The target is a 2'-5' RNA ligase from Bacillaceae.

Target sequence: MIYGIACFPSKTIQDMANTFRKRYDSRYELIPPHLTLMEPFELSPGEEEEAVQTMREIGKSIPPYPLHVYKVDSFHPKENKIFLKVDRHQHLQKLHQDLHQSWLGDRILTQKEFTPHITLCQDLRDDEHFDVLDQLKMTMTEETAYVDRMQLFYQLDNEAWTVYETIHLTGKEERSE

Starting minibinder sequence: SLEDEIRFTPFNSRKLWQKIKARYTPEELAVFERAYREARRQGLSAREAFLEAYMVLKALREQ

Co-folded model of the target and the binder:
């Protein structure tokens, strides 16, 4: 059974992303705007409870963190994907690292380099891809959301994603030293 | 039997799942997954939901 882990940005960022996703993202109907924390992985039926418990233990050590979108960028030529680039906050980095060092990391189906992002457009032809990229670079506004939770998602047989469980980030900030 | 293993042995979801995947087609596995999740939404335990979903698979093959 196929799962993934992500967080949702603020309504402001989701609304901004959806103005472009509706026309240019082939996956617009399958999942809302999100930042992927862990790429798709497989669990056996019943392991979802252990996965949730692992995520809760990790969440206890991670403070809420800012999700700051600051740039429009592209994965071209690897992929025709245009995205909002997200700043690599220390708590976001730690959260991703802890998830991948857990037993869940052994279940990932495809390994990818971690570039924090929110997808706006994908699977466009090169000529349209570059035209849309230029347009989005001119219209994008920097935004910051605060993220205090992550979600465990599962994929339906129609490829849509739905939330299985929400896990809160309840870690405490350490004093600056 | 696999039914007896689900009912009467310690619940090993990973071992049971490998056995299910080895026996059934992708289309049948989609039926299993839907039945499993529905049983979980109804409040059944992981073992109970697994068993209910497996009984659906058996019924498909008995027709």
């Amino acid at each position: 059974m196929i799962y993934g882990i992500a967080c949702f940005p603020s309504k402001t960022i989701q609304d901004m992303a959806n103005t472009f996703r509706k026309r240019y993202d082939s996956r617009y109907e399958l999942i809302p705007p999100h930042l992927t924390l862990m790429e798709p992985f497989e669990l056996s039926p019943g392991e979802e409870e252990e996965a949730v418990q692992t995520m809760r233990e990790i969440g206890k050590s991670i403070p809420p963190y800012p999700l700051h979108v600051y740039k429009v960028d592209s994965f071209h030529p690897k992929e025709n994907k245009i995205f909002l680039k997200v700043d690599r906050h220390q708590h976001l980095q730690k959260l991703h690292q802890d998830l991948h060092q857990s037993w869940l990391g052994d279940r990932i189906l495809t390994q990818k380099e971690f570039t924090p992002h929110i997808t706006l457009c994908q699977d466009l032809r090169d000529d349209e891809h570059f035209d849309v990229l230029d347009q989005l670079k001119m219209t994008m506004t920097e935004e910051t959301a605060y993220v205090d939770r992550m979600q465990l998602f599962y994929q339906l047989d129609n490829e849509a994603w739905t939330v299985y469980e929400t896990i809160h980030l309840t870690g405490k900030e350490e004093r600056s030293e | 039997s696999l039914e007896d293993e689900i009912r009467f042995t310690p619940f090993n979801s990973r071992k049971l799942w490998q056995k299910i995947k080895a026996r059934y087609t992708p289309e049948e596995l989609a039926v299993f997954e839907r039945a499993y999740r529905e049983a979980r939404r109804q409040g059944l335990s992981a073992r109970e939901a697994f068993l209910e979903a497996y009984m659906v698979l058996k019924a498909l093959r008995e027709q």

Every structure described here is a model, and every gain, loss or tie is a computational estimate rather than a measurement.

## Round 1: Three large side chains

The starting design, our first template, receives W17R, F32I and R37Y. Binder Trp17, in helix 2, lies against target Met1, Ser44 and Pro45. In helix 3, Phe32 also touches Pro45, while Arg37 contacts Met1 and Tyr154 and hydrogen-bonds to Tyr3.

The combination is expected to reduce affinity sharply, and no binding mode can be modelled with confidence. Removing two aromatic rings from around Pro45 is a plausible cause, but the three effects cannot be separated.

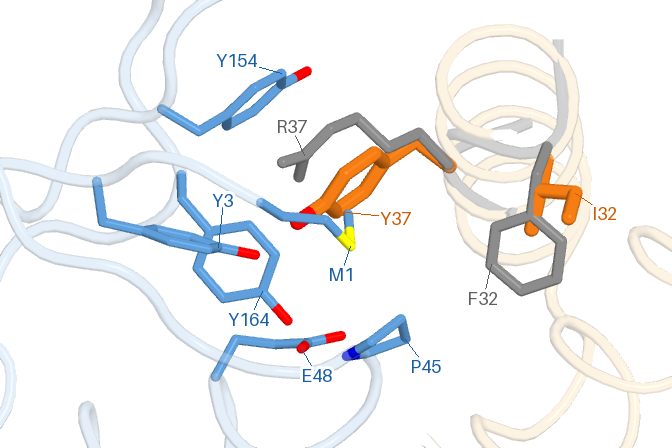
R37Y and F32I are overlaid near target Met1, Tyr3, Pro45 and Tyr154, with old side chains gray, new ones orange and target residues blue. These views use one predicted model apiece and draw its polar contacts as dashes; the description keeps to bonds found in a majority of the models.

## Round 2: Three arginines

The edits are R14V, R37K and R40M. Binder Arg14, in helix 2, touches the like-charged target Arg107. Arg37 sits among target Met1, Tyr3 and Tyr154, and Arg40, in helix 3, forms salt bridges with Glu48 and Glu49.

Together they are predicted to be very harmful, leaving the binder's placement uncertain. Methionine cannot form salt bridges, which may account for part of the loss.

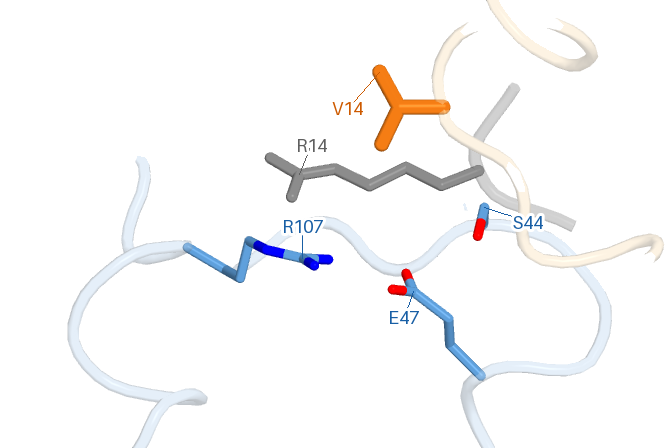
R14V is overlaid beside target Ser44, Glu47 and Arg107.

## Round 3: Position 34

R34F replaces a helix 3 arginine that forms a salt bridge with target Asp157.

The edit is predicted to be harmless but no improvement, so the template stands. Phe34 makes no lasting contact with the target. The bridge therefore seems to contribute little, as is common for ion pairs exposed to water.

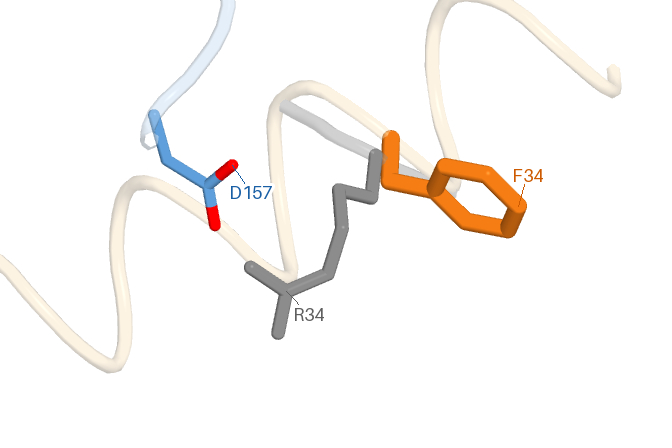
R34F is shown with target Asp157.

## Round 4: Position 37

R37E reverses the charge of the binder residue that touches target Met1 and Tyr154 and hydrogen-bonds to Tyr3.

This edit is computed to be strongly unfavorable, and no reliable complex emerges. Arginine can lay its long chain against methionine and aromatic rings. Glutamate is shorter and probably brings a water-seeking carboxylate too close to this largely nonpolar patch.

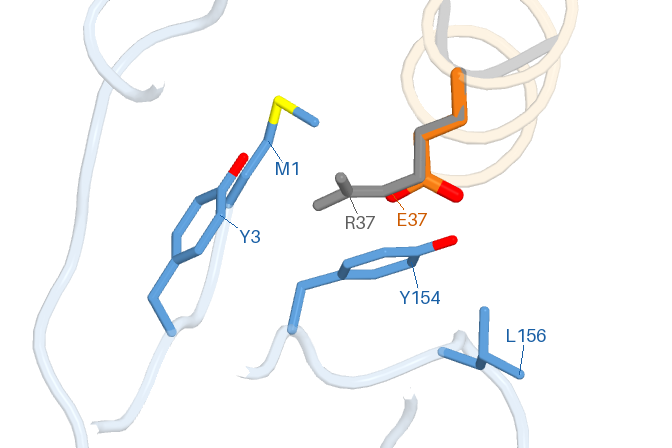
R37E is overlaid near target Met1, Tyr3, Tyr154 and Leu156.

## Round 5: Position 8

F8N substitutes a small polar residue for a helix 1 phenylalanine that has no persistent contact with the target.

The edit is expected to enhance affinity, and the variant becomes the template. Asn8 also stays clear of the target, so the contacts do not explain the gain.

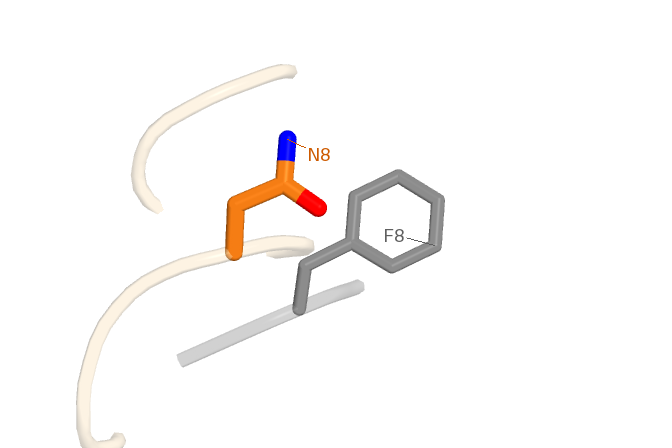
F8N is shown with no target residue close enough to draw.

## Round 6: Positions 14, 36 and 40

This round combines R14D, Y36V and R40K. Binder Arg14 touches target Glu47 and Arg107, and Arg40 pairs with Glu48 and Glu49. Tyr36, in helix 3, rests against Met1, Pro45 and Glu48, hydrogen-bonding to Glu48 and the backbone of Gly46.

The set is predicted to be highly harmful, with no dependable placement of the binder. Valine lacks the tyrosine's ring and hydroxyl, and aspartate could repel Glu47. Either might contribute.

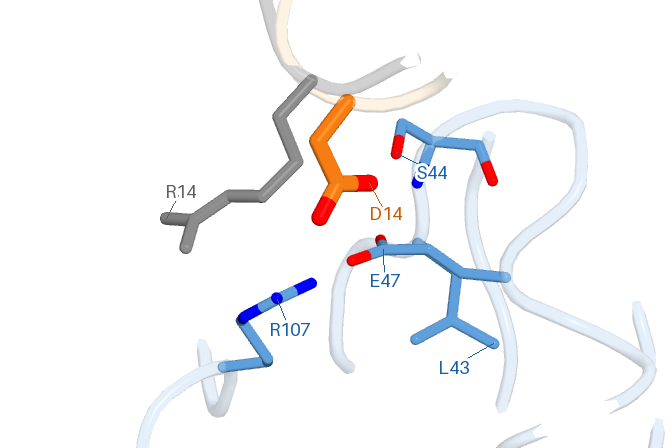
R14D is overlaid near target Leu43, Ser44, Glu47 and Arg107.

## Round 7: Helices 3 and 4

Next come R37M, R40K and F50Y. Binder Arg37 contacts target Met1, Tyr3 and Tyr154, Arg40 bridges to Glu48 and Glu49, and Phe50, in helix 4, touches Pro45.

These edits are computed to be favorable, and all three enter the template. Met37 nestles against Met1, Tyr154 and Tyr164, while Lys40 keeps the bridge to Glu49. Tyr50 still touches Pro45 and adds a hydrogen bond to its backbone.

The binder also shifts. Its Arg14 gains salt bridges to target Glu47 and Glu50 and stops pressing against Arg107, Glu33 gains a hydrogen bond to the Met1 backbone, and Ser13 loses its hydrogen bonds to Ser44 and Pro45. A flexible nonpolar residue at 37 and an added hydroxyl at 50 both make chemical sense, but no single edit can take the credit.

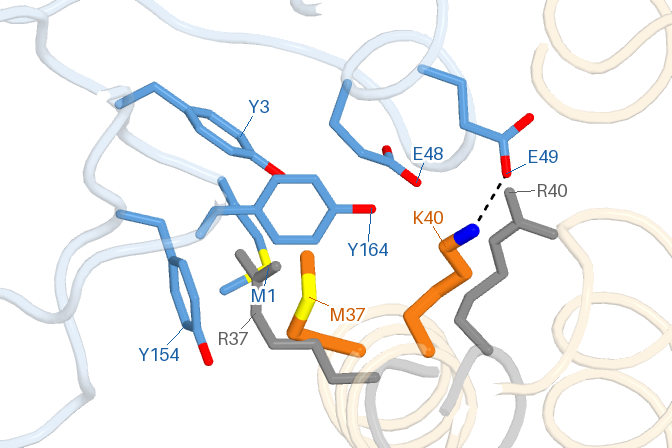
R37M and R40K are shown with target Met1, Tyr3, Glu48, Glu49, Tyr154 and Tyr164.

## Round 8: Position 36

Y36T shortens the binder tyrosine that covers target Pro45, Gly46 and Glu48 and hydrogen-bonds to the last two.

A large reduction in affinity is expected, and the model cannot settle on a binding mode. Threonine has a hydroxyl but holds it near the backbone, probably out of reach of the tyrosine's partners, and it has no ring to lay against Pro45.

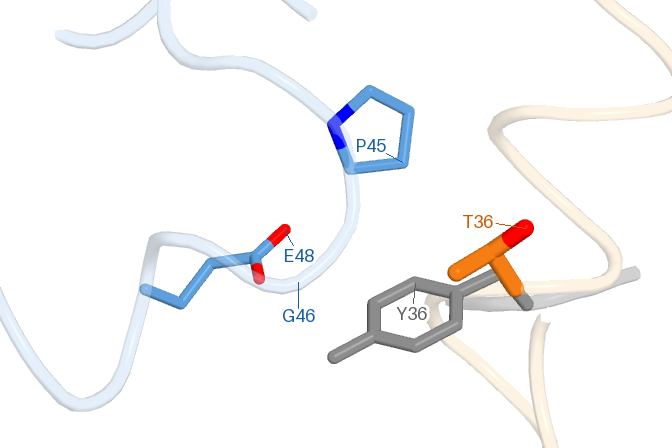
Y36T is shown with target Pro45, Gly46 and Glu48.

## Round 9: Positions 17, 23 and 40

The edits are W17L, R23S and K40R. Binder Trp17 rests on target Ser44 and Pro45, Arg23 in helix 2 has no regular partner on the target, and Lys40 pairs with Glu49.

The result is computed to be very unfavorable, and the complex is no longer convincingly modelled. Since arginine served at 40 in earlier templates, losing the broad tryptophan ring is the likelier cause, though it is not tested alone.

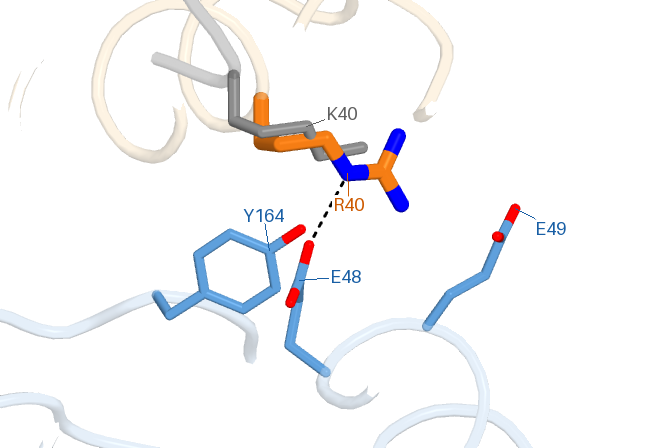
K40R is shown with target Glu48, Glu49 and Tyr164.

## Round 10: Position 13

S13P alters a serine early in helix 2 that only grazes target Pro45, Gly46 and Glu47.

The edit is predicted to be severely harmful. The binder docks differently, with Pro13 against target Met1, Tyr154 and Tyr164. Proline restricts the backbone and cannot donate a hydrogen bond, so it may disturb the original fit even where the side chain does little.

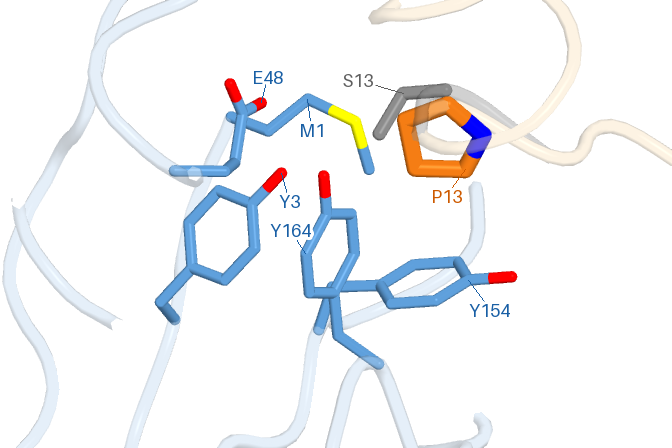
S13P is overlaid near target Met1, Tyr3, Glu48, Tyr154 and Tyr164.

## Round 11: The hydroxyl of Tyr36

Y36F removes only the hydroxyl from the binder residue that hydrogen-bonds to target Gly46 and Glu48 and lies against Pro45.

This is expected to reduce affinity, though less severely than Y36T. Phe36 still touches all three target residues but makes neither hydrogen bond. The comparison suggests that ring and hydroxyl each contribute.

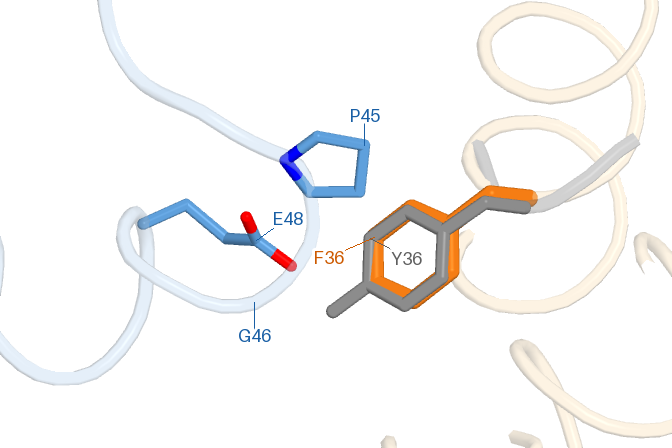
Y36F is shown with target Pro45, Gly46 and Glu48.

## Round 12: Positions 11, 23 and 30

F11W, R23Q and A30K change residues in a binder loop, helix 2 and helix 3, respectively. None of the three is in sustained contact with the target.

The trio is predicted to be helpful and is carried into the template. The new side chains make no lasting target contacts either. An effect on the binder's own fold or surface is possible, but the interface offers no explanation.

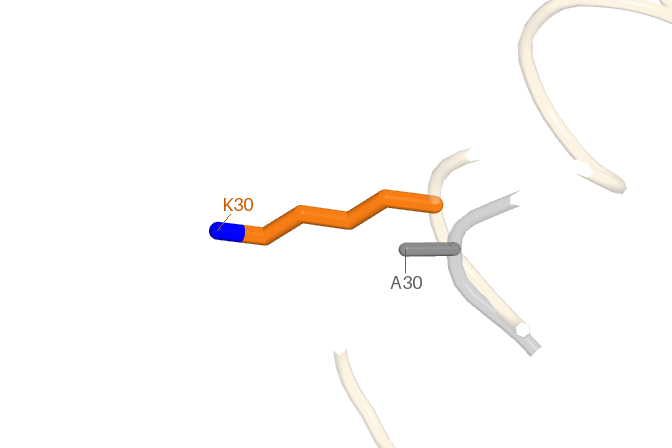
A30K is shown with no target residue near enough to draw.

## Round 13: Along helix 3

Here the edits are E33R, R34Y and M37L. Binder Glu33 touches target Met1 and hydrogen-bonds to its backbone, Arg34 pairs with Asp157, and Met37 contacts Met1, Tyr154 and Tyr164.

Affinity is expected to fall steeply. Arg33 still touches Met1 but loses the hydrogen bond. Leu37 keeps the methionine's partners, Tyr34 hydrogen-bonds to Asp157, and binder Lys30 gains a salt bridge to that same residue. New contacts thus do not guarantee a better design. The charge reversal at 33 or the stiffer, branched leucine may outweigh them.

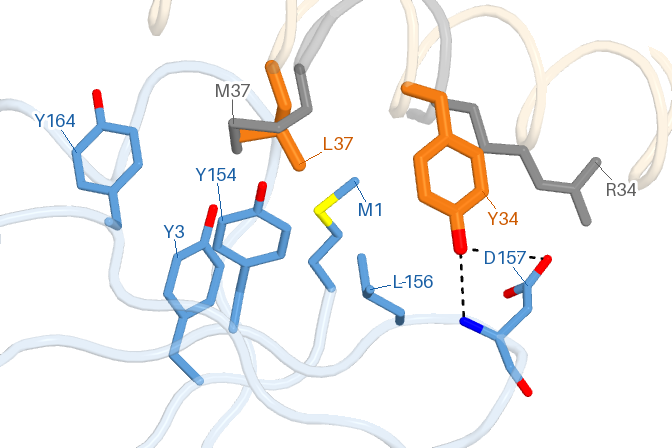
M37L and R34Y are shown with target Met1, Tyr154, Asp157 and Tyr164.

## Round 14: Positions 32, 33 and 36

This round applies F32Q, E33P and Y36W. Binder Phe32 and Tyr36 touch target Pro45, with Tyr36 also bonded to Gly46 and Glu48. Glu33 bonds to the Met1 backbone.

The combination is computed to be unfavorable. The binder moves to another surface, where all three new residues touch target Trp103 and Gln32 hydrogen-bonds to Asp106 and Arg107. Losing the original contacts while placing a proline within a helix probably undermines the earlier fit.

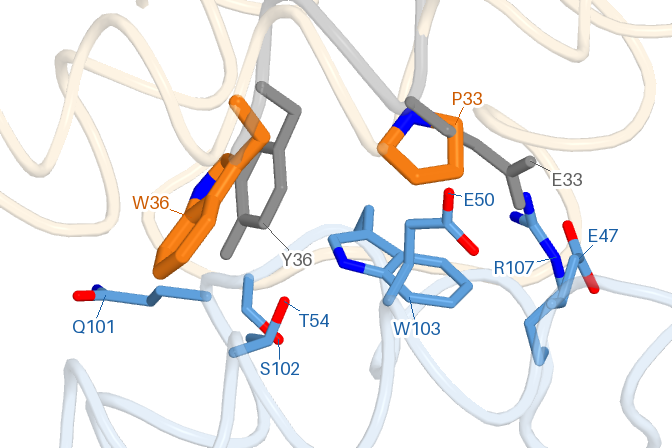
Y36W and E33P are overlaid near target Glu50, Thr54, Ser102 and Trp103.

## Round 15: Positions 14, 34 and 36

The edits are R14L, R34I and Y36N. Binder Arg14 bridges to target Glu47 and Glu50, close to Arg107, and Arg34 pairs with Asp157. Tyr36 retains its contacts with Pro45, Gly46 and Glu48.

They are predicted to be very harmful, and no trustworthy complex results. Round 8 suggests that shortening Tyr36 could suffice, and losing the Arg14 bridges may add to the cost.

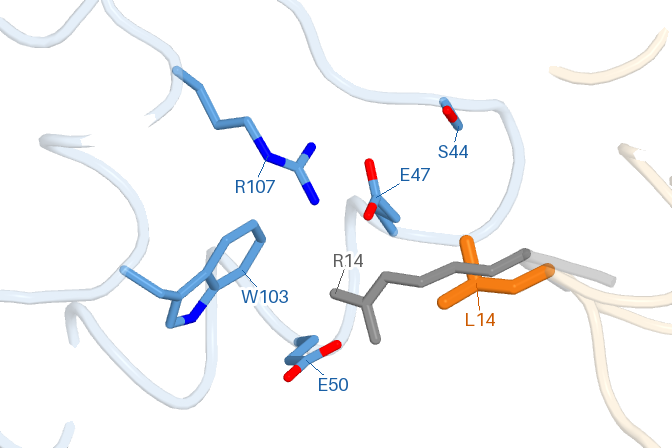
R14L is shown with target Glu47, Glu50, Trp103 and Arg107.

## Round 16: Positions 17, 40 and 41

W17F, K40V and R41L are made together. Binder Trp17 lies on target Ser44 and Pro45, Lys40 pairs with Glu49, and Arg41, in helix 3, hydrogen-bonds to Tyr154.

The edits are expected to reduce affinity greatly. The binder relocates, with Phe17 on target Leu156, Val40 on target Phe8, and Leu41 on target Phe8 and Gln14. Trading two polar interactions for nonpolar side chains and shrinking the ring at 17 may all weaken the original arrangement.

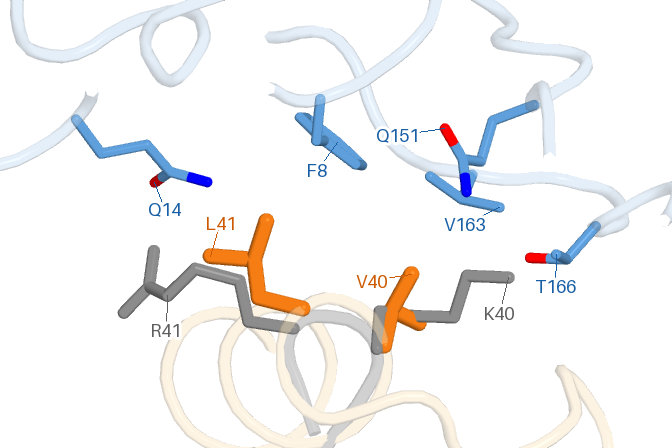
K40V and R41L are overlaid near target Phe8, Gln14 and Val163.

## Round 17: Lysine at 34

R34K keeps the positive charge on the binder residue that pairs with target Asp157.

Its computed effect is neutral, and the template is unchanged. Lys34 only brushes Asp157. As in round 3, the salt bridge appears dispensable.

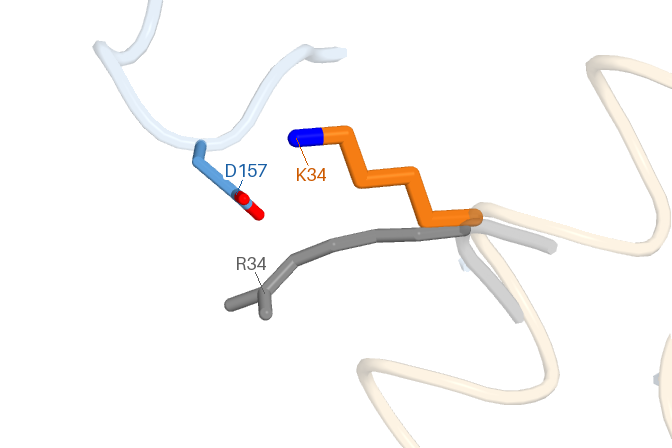
R34K is shown with target Asp157.

## Round 18: Positions 13, 32 and 36

The edits are S13A, F32V and Y36Q. Binder Ser13 touches target Gly46, Phe32 touches Pro45, and Tyr36 lies against Pro45 while bonding to Gly46 and Glu48.

This set is computed to be highly unfavorable. The binder sits differently, with Ala13 against target Ser26 and neither Val32 nor Gln36 holding a contact. Removing two rings from around Pro45 is the likely reason.

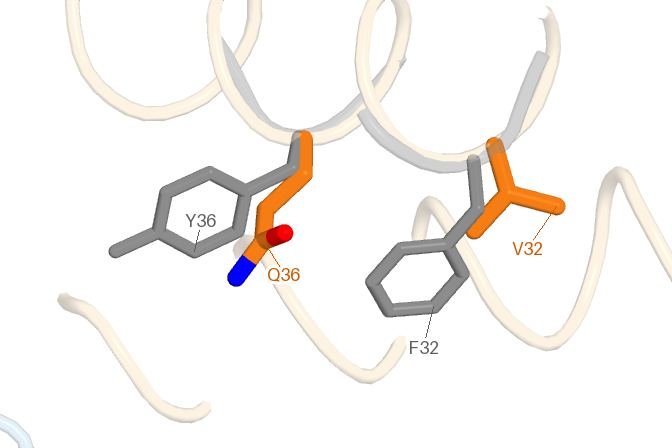
Y36Q and F32V are overlaid with no target residue close enough to draw.

## What the target favors

The best design is the template from round 12: SLEDEIRNTPWNSRKLWQKIKAQYTPEELKVFERAYMEAKRQGLSAREAYLEAYMVLKALREQ

It carries F8N, F11W, R23Q, A30K, R37M, R40K and F50Y. Its interface is modelled with confidence, and it is predicted to be far better than the starting design.

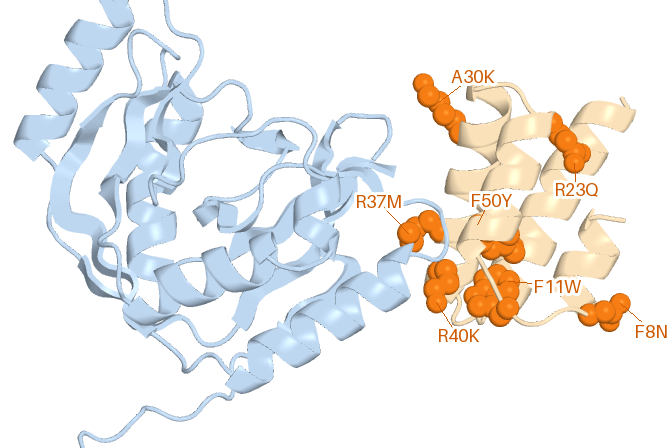
The final complex shows the target in pale blue, the binder in pale orange and the side chains that differ from the start as orange spheres.

The predictions favor aromatic side chains around target Pro45, supplied by binder Trp17, Phe32, Tyr36 and Tyr50. The evidence is clearest at 36, where both the ring and the hydroxyl that bonds to Gly46 and Glu48 appear to matter. The target patch of Met1, Tyr154 and Tyr164 suits a long, flexible side chain at 37, with methionine in the best design.

Around this core, the models favor positive residues facing the target's glutamates: Arg14 toward Glu47 and Glu50, and Lys40 toward Glu49. Binder Glu33 and Arg41 add hydrogen bonds to Met1 and Tyr154. These four positions, like 17, 32 and 50, are edited only in combinations, so their individual importance is less certain. Position 34 tolerates phenylalanine or lysine.

The predictions argue against replacing Tyr36, stripping rings from around Pro45, or placing glutamate at 37 or proline at 13. They also reward some edits outside the interface, for reasons the contacts leave unexplained.